The target is a ribbon-helix-helix domain-containing protein from Commensalibacter.

Target sequence: MTNPYLQKRSLRLSGHQTSVALEQEFWKILEQIALQKQQSLTSFITHVDTHRPPDRPLSSALRLEALKSTSILTK

Starting minibinder sequence: SELAREAEEAIRLLRSAPPDVPNPRLQRIALRAALRLREAGEGELARRLIEAFVDFMDRGSEAARRLGLEVLREFVRYRSQ

This is the structural model for those sequences.
């Protein structure tokens, strides 16, 4: 059963097709971060994937990055 | 400090709270405290609090996670002004 608020995107990360499911609000925040860093969303997510602890799933690491960047979203 | 005590309590509650029960008040308190801690230069405590919040949401039921997103939307909208 698919969570209606959980949006799945298929991304090519480091040459591998990877499926990531995140809520729309997290996708929007991650896109804003990537834009501010002058990176593609895929390049930013690849960086997070490469540097996350092995015991933290990619979706969890991405949610954490979005929340840690709240100061980027402030005035 | 009162802010630091509030933050430690929120961490404790997030770590112990039943993840399948929605708790939007706890989530609002946690996010507000994290923002205030970062502004005050207590980045390590803010990081611990944000990690506890994310872990709580990851463990949560669909309903609890959805309410956490509603709380997050409030903070994103508020701070994007």

All structures and outcomes here are computed from models of the binding interface, not measured.

## Candidate 1: R73V

R73V, in binder helix 4, scores about level with the starting design, which remains the current lead. The start cannot be placed reliably on the target, so Arg73 has no trustworthy contacts to compare. Val73 lies against target Glu25, but it offers that carboxylate neither a complementary charge nor a side-chain hydrogen bond.

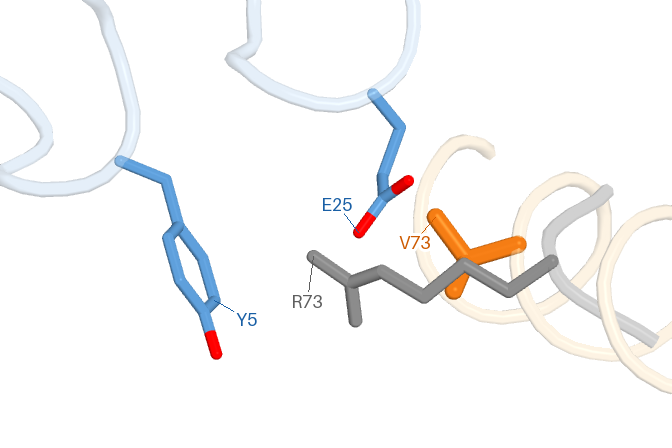
R73V near target Tyr5 and Glu25, with the old side chain in gray, the new one in orange and target residues in blue. Only one of the repeated predictions is pictured each time, with dashes for its possible hydrogen bonds; a bond that most other predictions lack is treated as absent in the text.

## Candidate 2: V76Y

With V76Y, a turn further along helix 4, predicted affinity is essentially unchanged, and the substitution is dropped. Tyrosine offers much more surface than valine, but the binder's placement is uncertain with either, so there are no contacts to interpret.

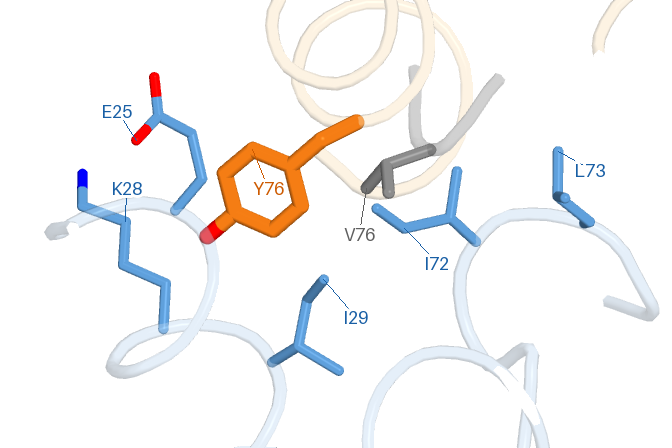
V76Y with target Glu25, Lys28, Ile29, Ile72 and Leu73.

## Candidate 3: L72P

L72P, also in helix 4, is expected to reduce affinity, so leucine stays. Neither version docks in a well-defined way. Proline lacks the amide hydrogen needed for helical hydrogen bonding, which makes a distorted helix a reasonable guess at the cause.

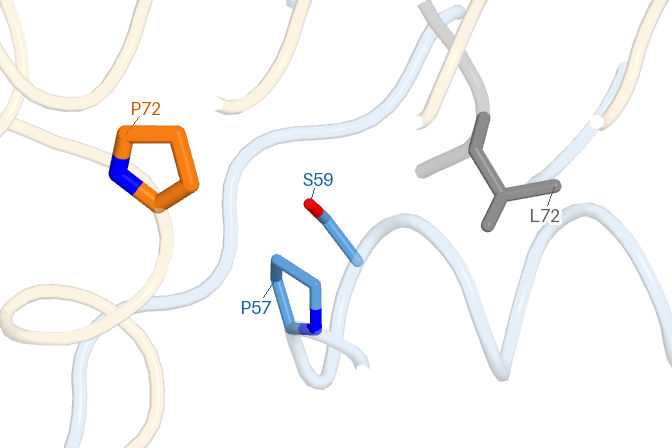
L72P, with the old binder laid onto the new pose, beside target Pro57 and Ser59.

## Candidate 4: R38I, I50F and L72F

Combining R38I in helix 2, I50F in helix 3 and L72F in helix 4 makes predicted binding stronger, and this candidate becomes the current lead.

The binder now has an interpretable position on the target. Its Phe72 sits among target Glu25, Phe26, Ile29 and Leu67, a largely hydrophobic patch well suited to an aromatic ring. Binder Phe50 rests against target Leu67 and Ser71, while binder Ile38 only grazes Ser71. Added nonpolar packing probably helps, although the gain cannot be assigned to any single substitution.

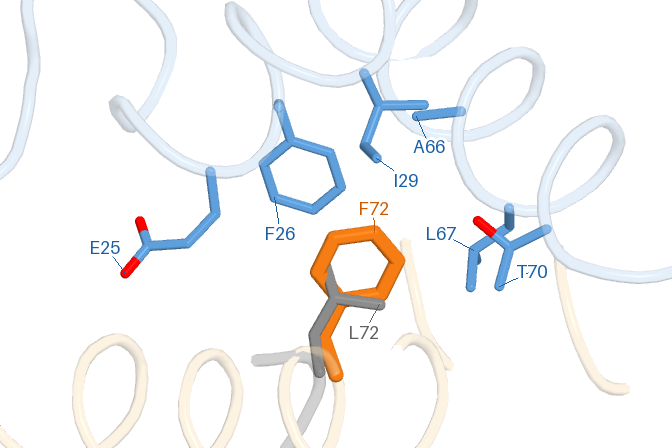
L72F among target Glu25, Phe26, Ile29, Ala66, Leu67 and Thr70.

## Candidate 5: R73K

Predicted affinity increases with R73K in helix 4, and the substitution is carried forward. In the docked binder, Arg73 lies against target Glu25 and forms a salt bridge with it, and Lys73 does the same. Either positive side chain suits this acidic neighbor, and the contacts do not explain the preference for lysine.

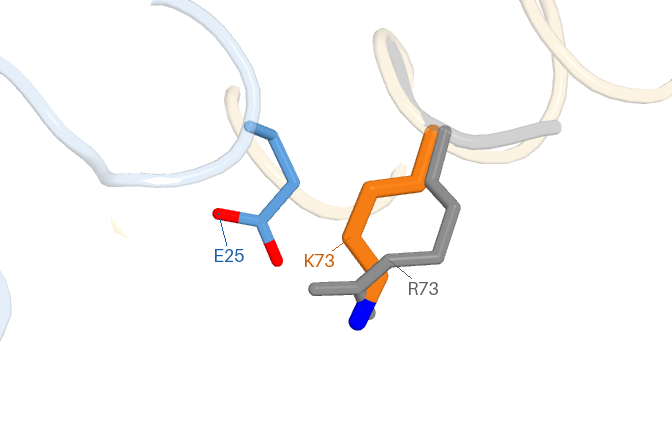
R73K beside target Glu25.

## Candidate 6: R47Q, V54L and V76S

R47Q and V54L in helix 3, together with V76S in helix 4, score far below the current lead and are discarded.

Beforehand, binder Val54 fits against target Ser60, Arg63 and Leu64, binder Val76 meets target Thr70, and binder Arg47 has no consistent partner. Afterward, the docking is no longer reliable. The longer leucine may crowd a snug site, or serine may give up useful nonpolar contact and weaken the helix, but the effects cannot be separated.

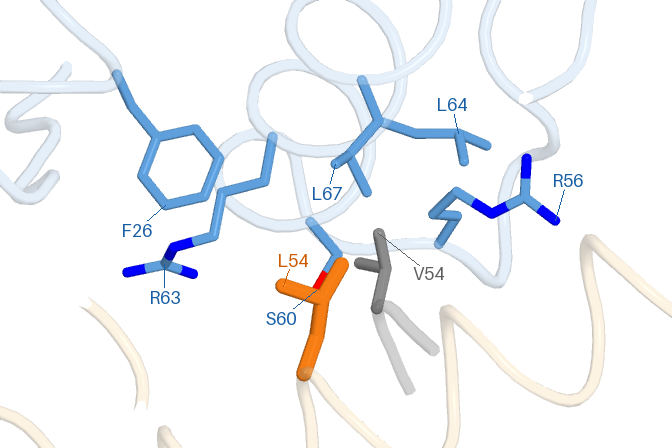
V54L with target Phe26, Arg56, Ser60, Arg63, Leu64 and Leu67.

## Candidate 7: L31K, D58Q and K73S

With L31K in helix 2, D58Q in helix 3 and K73S in helix 4, predicted binding is much weaker, and none is kept.

In the current lead, binder Leu31 contacts target Leu67. Binder Asp58 hydrogen-bonds to target Ser60 and forms a salt bridge with target Arg63, while binder Lys73 pairs with target Glu25. The candidate puts a charge at a hydrophobic contact and removes the charges behind those bridges, and its placement becomes uncertain. Any of these changes could contribute.

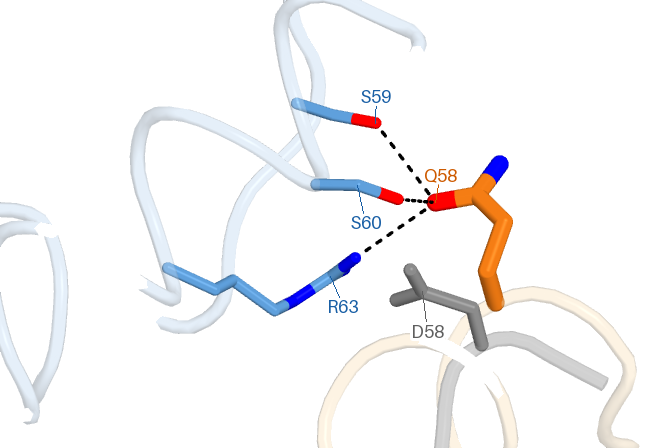
D58Q with target Ser59, Ser60 and Arg63.

## Candidate 8: E51D

E51D, in helix 3, is expected to reduce affinity sharply, so glutamate stays. Binder Glu51 leans on target Leu64, whereas the aspartate version has no dependable docking. Because the charge is unchanged, the loss may reflect the missing methylene, which shortens the reach toward Leu64, or aspartate's lower helix propensity.

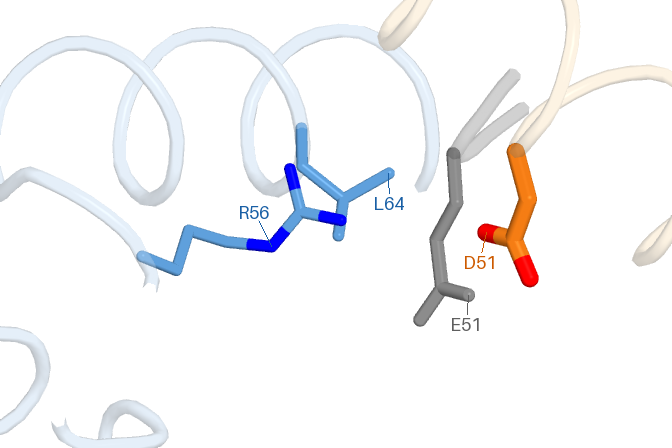
E51D near target Arg56 and Leu64.

## Candidate 9: F53I

F53I, in helix 3, scores above the current lead and takes its place. Binder Phe53 touches target Leu67, while the smaller Ile53 has no consistent target contact in this model.

The surrounding interface shifts as well. Binder Ile38, Met57 and Val76 settle against target Ser71, Arg63 and Ile29, respectively. Binder Leu31 leaves target Leu67, binder Leu35 leaves target Ser71, and binder Lys73 loses its salt bridge to target Glu25. Removing the bulky ring may let the helices seat better overall.

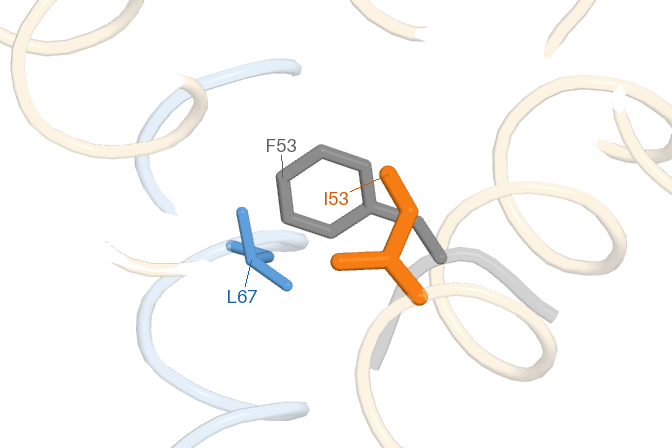
F53I beside target Leu67.

## Candidate 10: F72Y

For F72Y in helix 4, predicted affinity decreases steeply, and phenylalanine is retained. Both rings contact target Glu25, Phe26, Ile29, Ala66 and Leu67, and tyrosine also reaches Thr70. Binder Asp58 gains packing against target Ser60, but binder Lys73 and Val76 come away from target Glu25 and Ile29, respectively.

The likely problem is the hydroxyl. Burying it without a hydrogen-bond partner is costly, and its extra length may push the neighboring part of the helix outward.

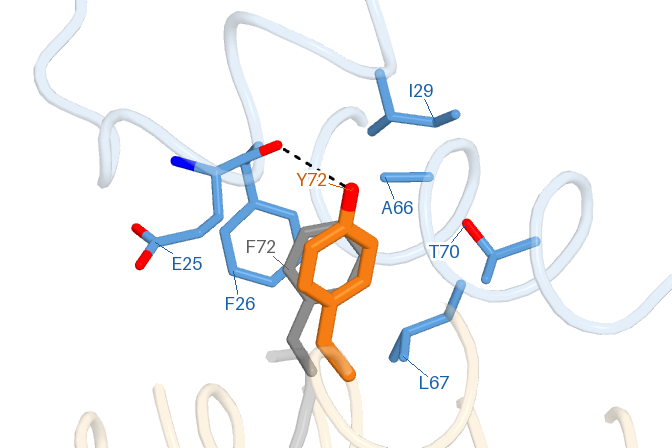
F72Y among target Glu25, Phe26, Ile29, Ala66, Leu67 and Thr70.

## Candidate 11: R66E

The charge reversal R66E, in helix 4, leaves predicted binding about the same and is not adopted. Binder Arg66 only brushes target Asn3 and Pro4, and Glu66 has no regular partner. Elsewhere, binder Phe75 picks up target Ser71. Charge appears to matter little at this peripheral position near the target's N-terminal loop.

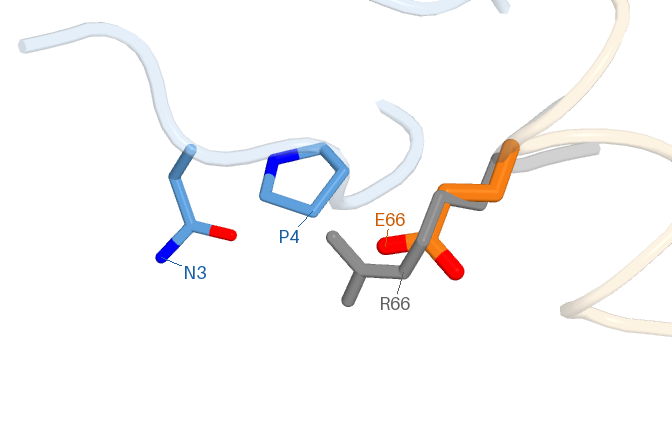
R66E near target Asn3 and Pro4.

## Candidate 12: F50Y

F50Y, in helix 3, scores on a par with the current lead, which keeps its phenylalanine. Either ring lies against target Leu67, Lys68 and Ser71. These surroundings are partly polar and may leave the hydroxyl access to water, which would explain why it is tolerated here but not at binder position 72.

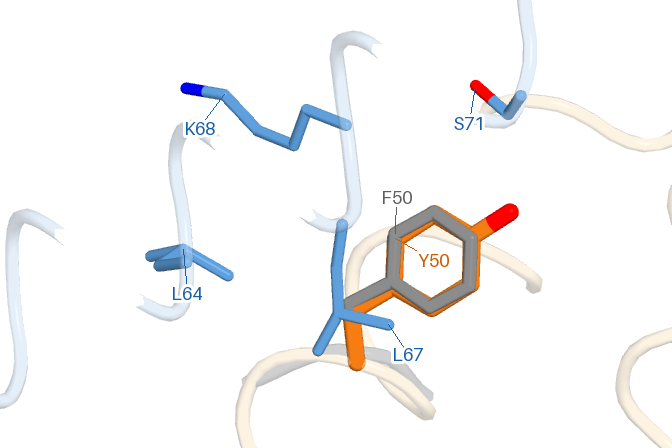
F50Y with target Leu64, Leu67, Lys68 and Ser71.

## Candidate 13: V54A, E62Q and R66M

V54A in helix 3, with E62Q and R66M in helix 4, gives weaker predicted binding, and the set is dropped.

Binder Val54 spans target Ser60, Arg63 and Leu64, whereas alanine reaches only Leu64. Binder Gln62 and Met66 rest on target Pro4, replacing glancing contacts with Asn3 and Pro4. The hydrogen bond to target Ser60 passes from binder Asp58 to Asp55, and Asp58 now meets target Pro57. Binder Arg15 approaches the like-charged target Arg56, while binder Lys73 and Val76 lose target Glu25 and Ile29. Underfilling position 54 is a plausible cause, though it is not tested alone.

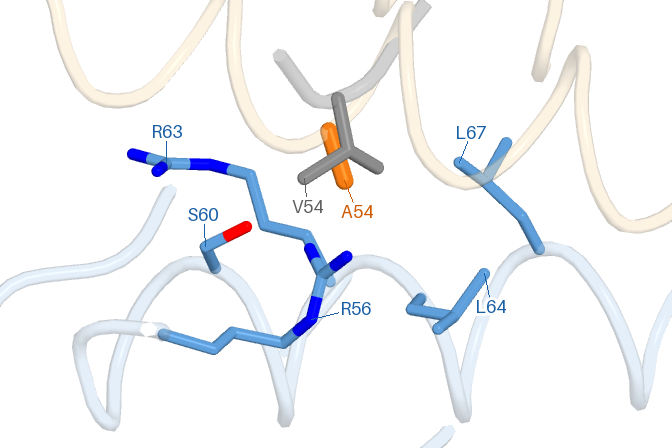
V54A with target Arg56, Ser60, Arg63, Leu64 and Leu67.

## Candidate 14: F75L

F75L, in helix 4, is expected to enhance affinity greatly, and this candidate becomes the current lead. Binder Phe75 contacts target Leu67 and Thr70, while Leu75 keeps only Thr70. In exchange, binder Ile53 now reaches target Leu67, and binder Phe72 extends to target Thr70. As with F53I, trimming an aromatic side chain near Leu67 seems to let its neighbors fit more closely.

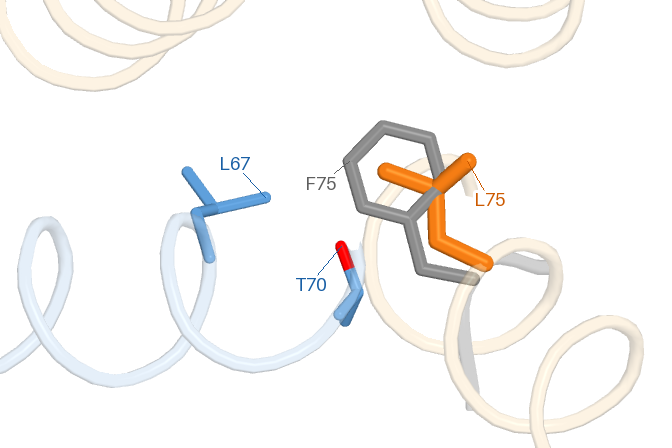
F75L beside target Leu67 and Thr70.

## Candidate 15: R79S

With R79S, near the end of helix 4, predicted affinity hardly moves, and arginine stays. Binder Arg79 hydrogen-bonds to target Gln32 and lies along target Thr74, whereas the short serine touches target Thr70 instead. The hydrogen bond therefore looks dispensable, perhaps because water can satisfy the same groups.

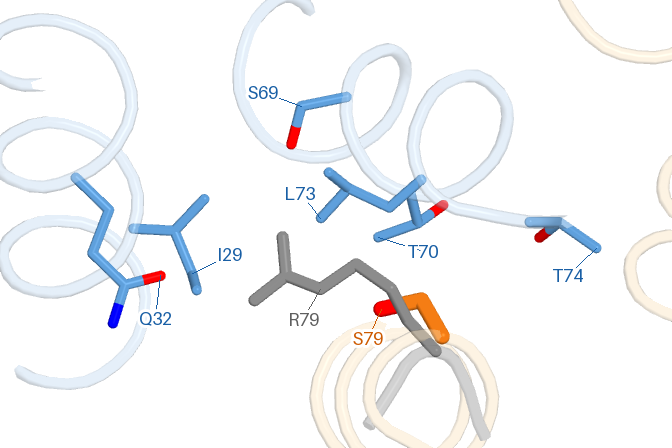
R79S with target Ile29, Gln32, Ser69, Thr70, Leu73 and Thr74.

## Candidate 16: E70S

E70S, in helix 4, scores about the same as the current lead and is not carried forward. Binder Glu70 skims target Met1 and Thr2, while Ser70 hydrogen-bonds to Thr2. Binder Arg66 also meets Thr2, and binder Lys73 regains its salt bridge with target Glu25, but binder Arg79 loses its bond to target Gln32. These changes may offset one another, or each may be worth little.

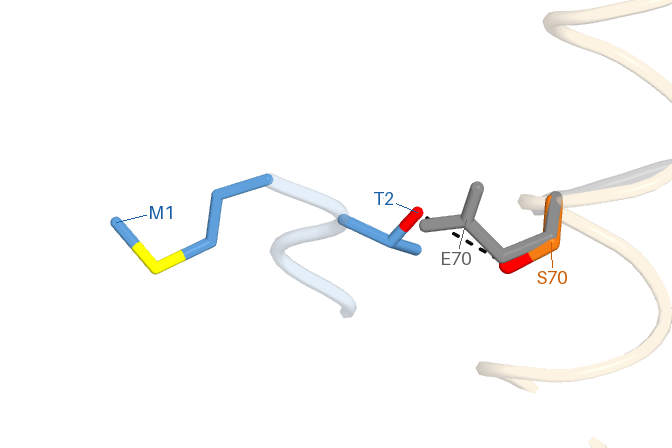
E70S near target Met1 and Thr2.

## The resulting design

The best design overall is candidate 14, which carries R38I, I50F, F53I, L72F, R73K and F75L. Its predicted binding is far stronger than that of the start, and its interface is modelled with confidence.

Final sequence: SELAREAEEAIRLLRSAPPDVPNPRLQRIALRAALRLIEAGEGELARRLFEAIVDFMDRGSEAARRLGLEVFKELVRYRSQ

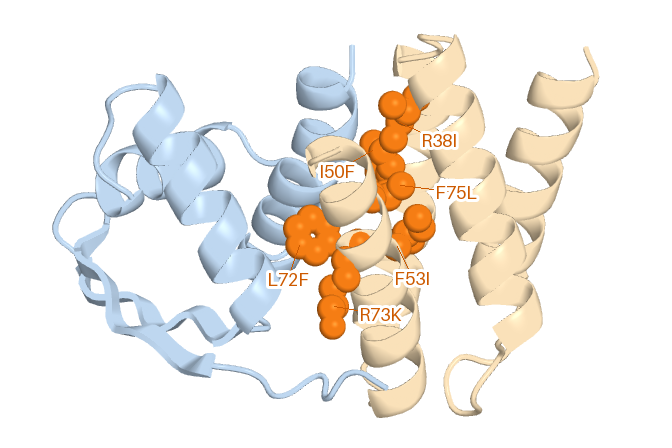
The whole final complex, with the target in pale blue, the binder in pale orange and side chains that differ from the start as orange spheres.

## What this target wants

The predictions favor a mostly nonpolar face on binder helices 3 and 4, covering target Phe26, Ile29, Leu64 and Leu67. At its center, binder position 72 is best served by phenylalanine, while position 50 accepts phenylalanine or tyrosine. Positions 53 and 75 do better with isoleucine and leucine, respectively, than with phenylalanine, and position 51 strongly prefers glutamate to aspartate. Valine at 54 and 76 and aspartate at 58 are sensible to keep, although the losses on replacing them all come from combined substitutions.

Around this core, lysine is favored over arginine at binder position 73, even though its salt bridge is not essential. Binder Met57 and Leu69 add packing against target Phe26, and binder Asp55 and Arg65 pair with target Arg56 and Glu23, but none of these binder positions is varied here. Binder positions 66, 70 and 79 tolerate the single substitutions tried.

The predictions argue against a hydroxyl or a proline at binder position 72, a shortened acid at 51, and bulky rings at 53 and 75, where they appear to crowd the fit around target Leu67.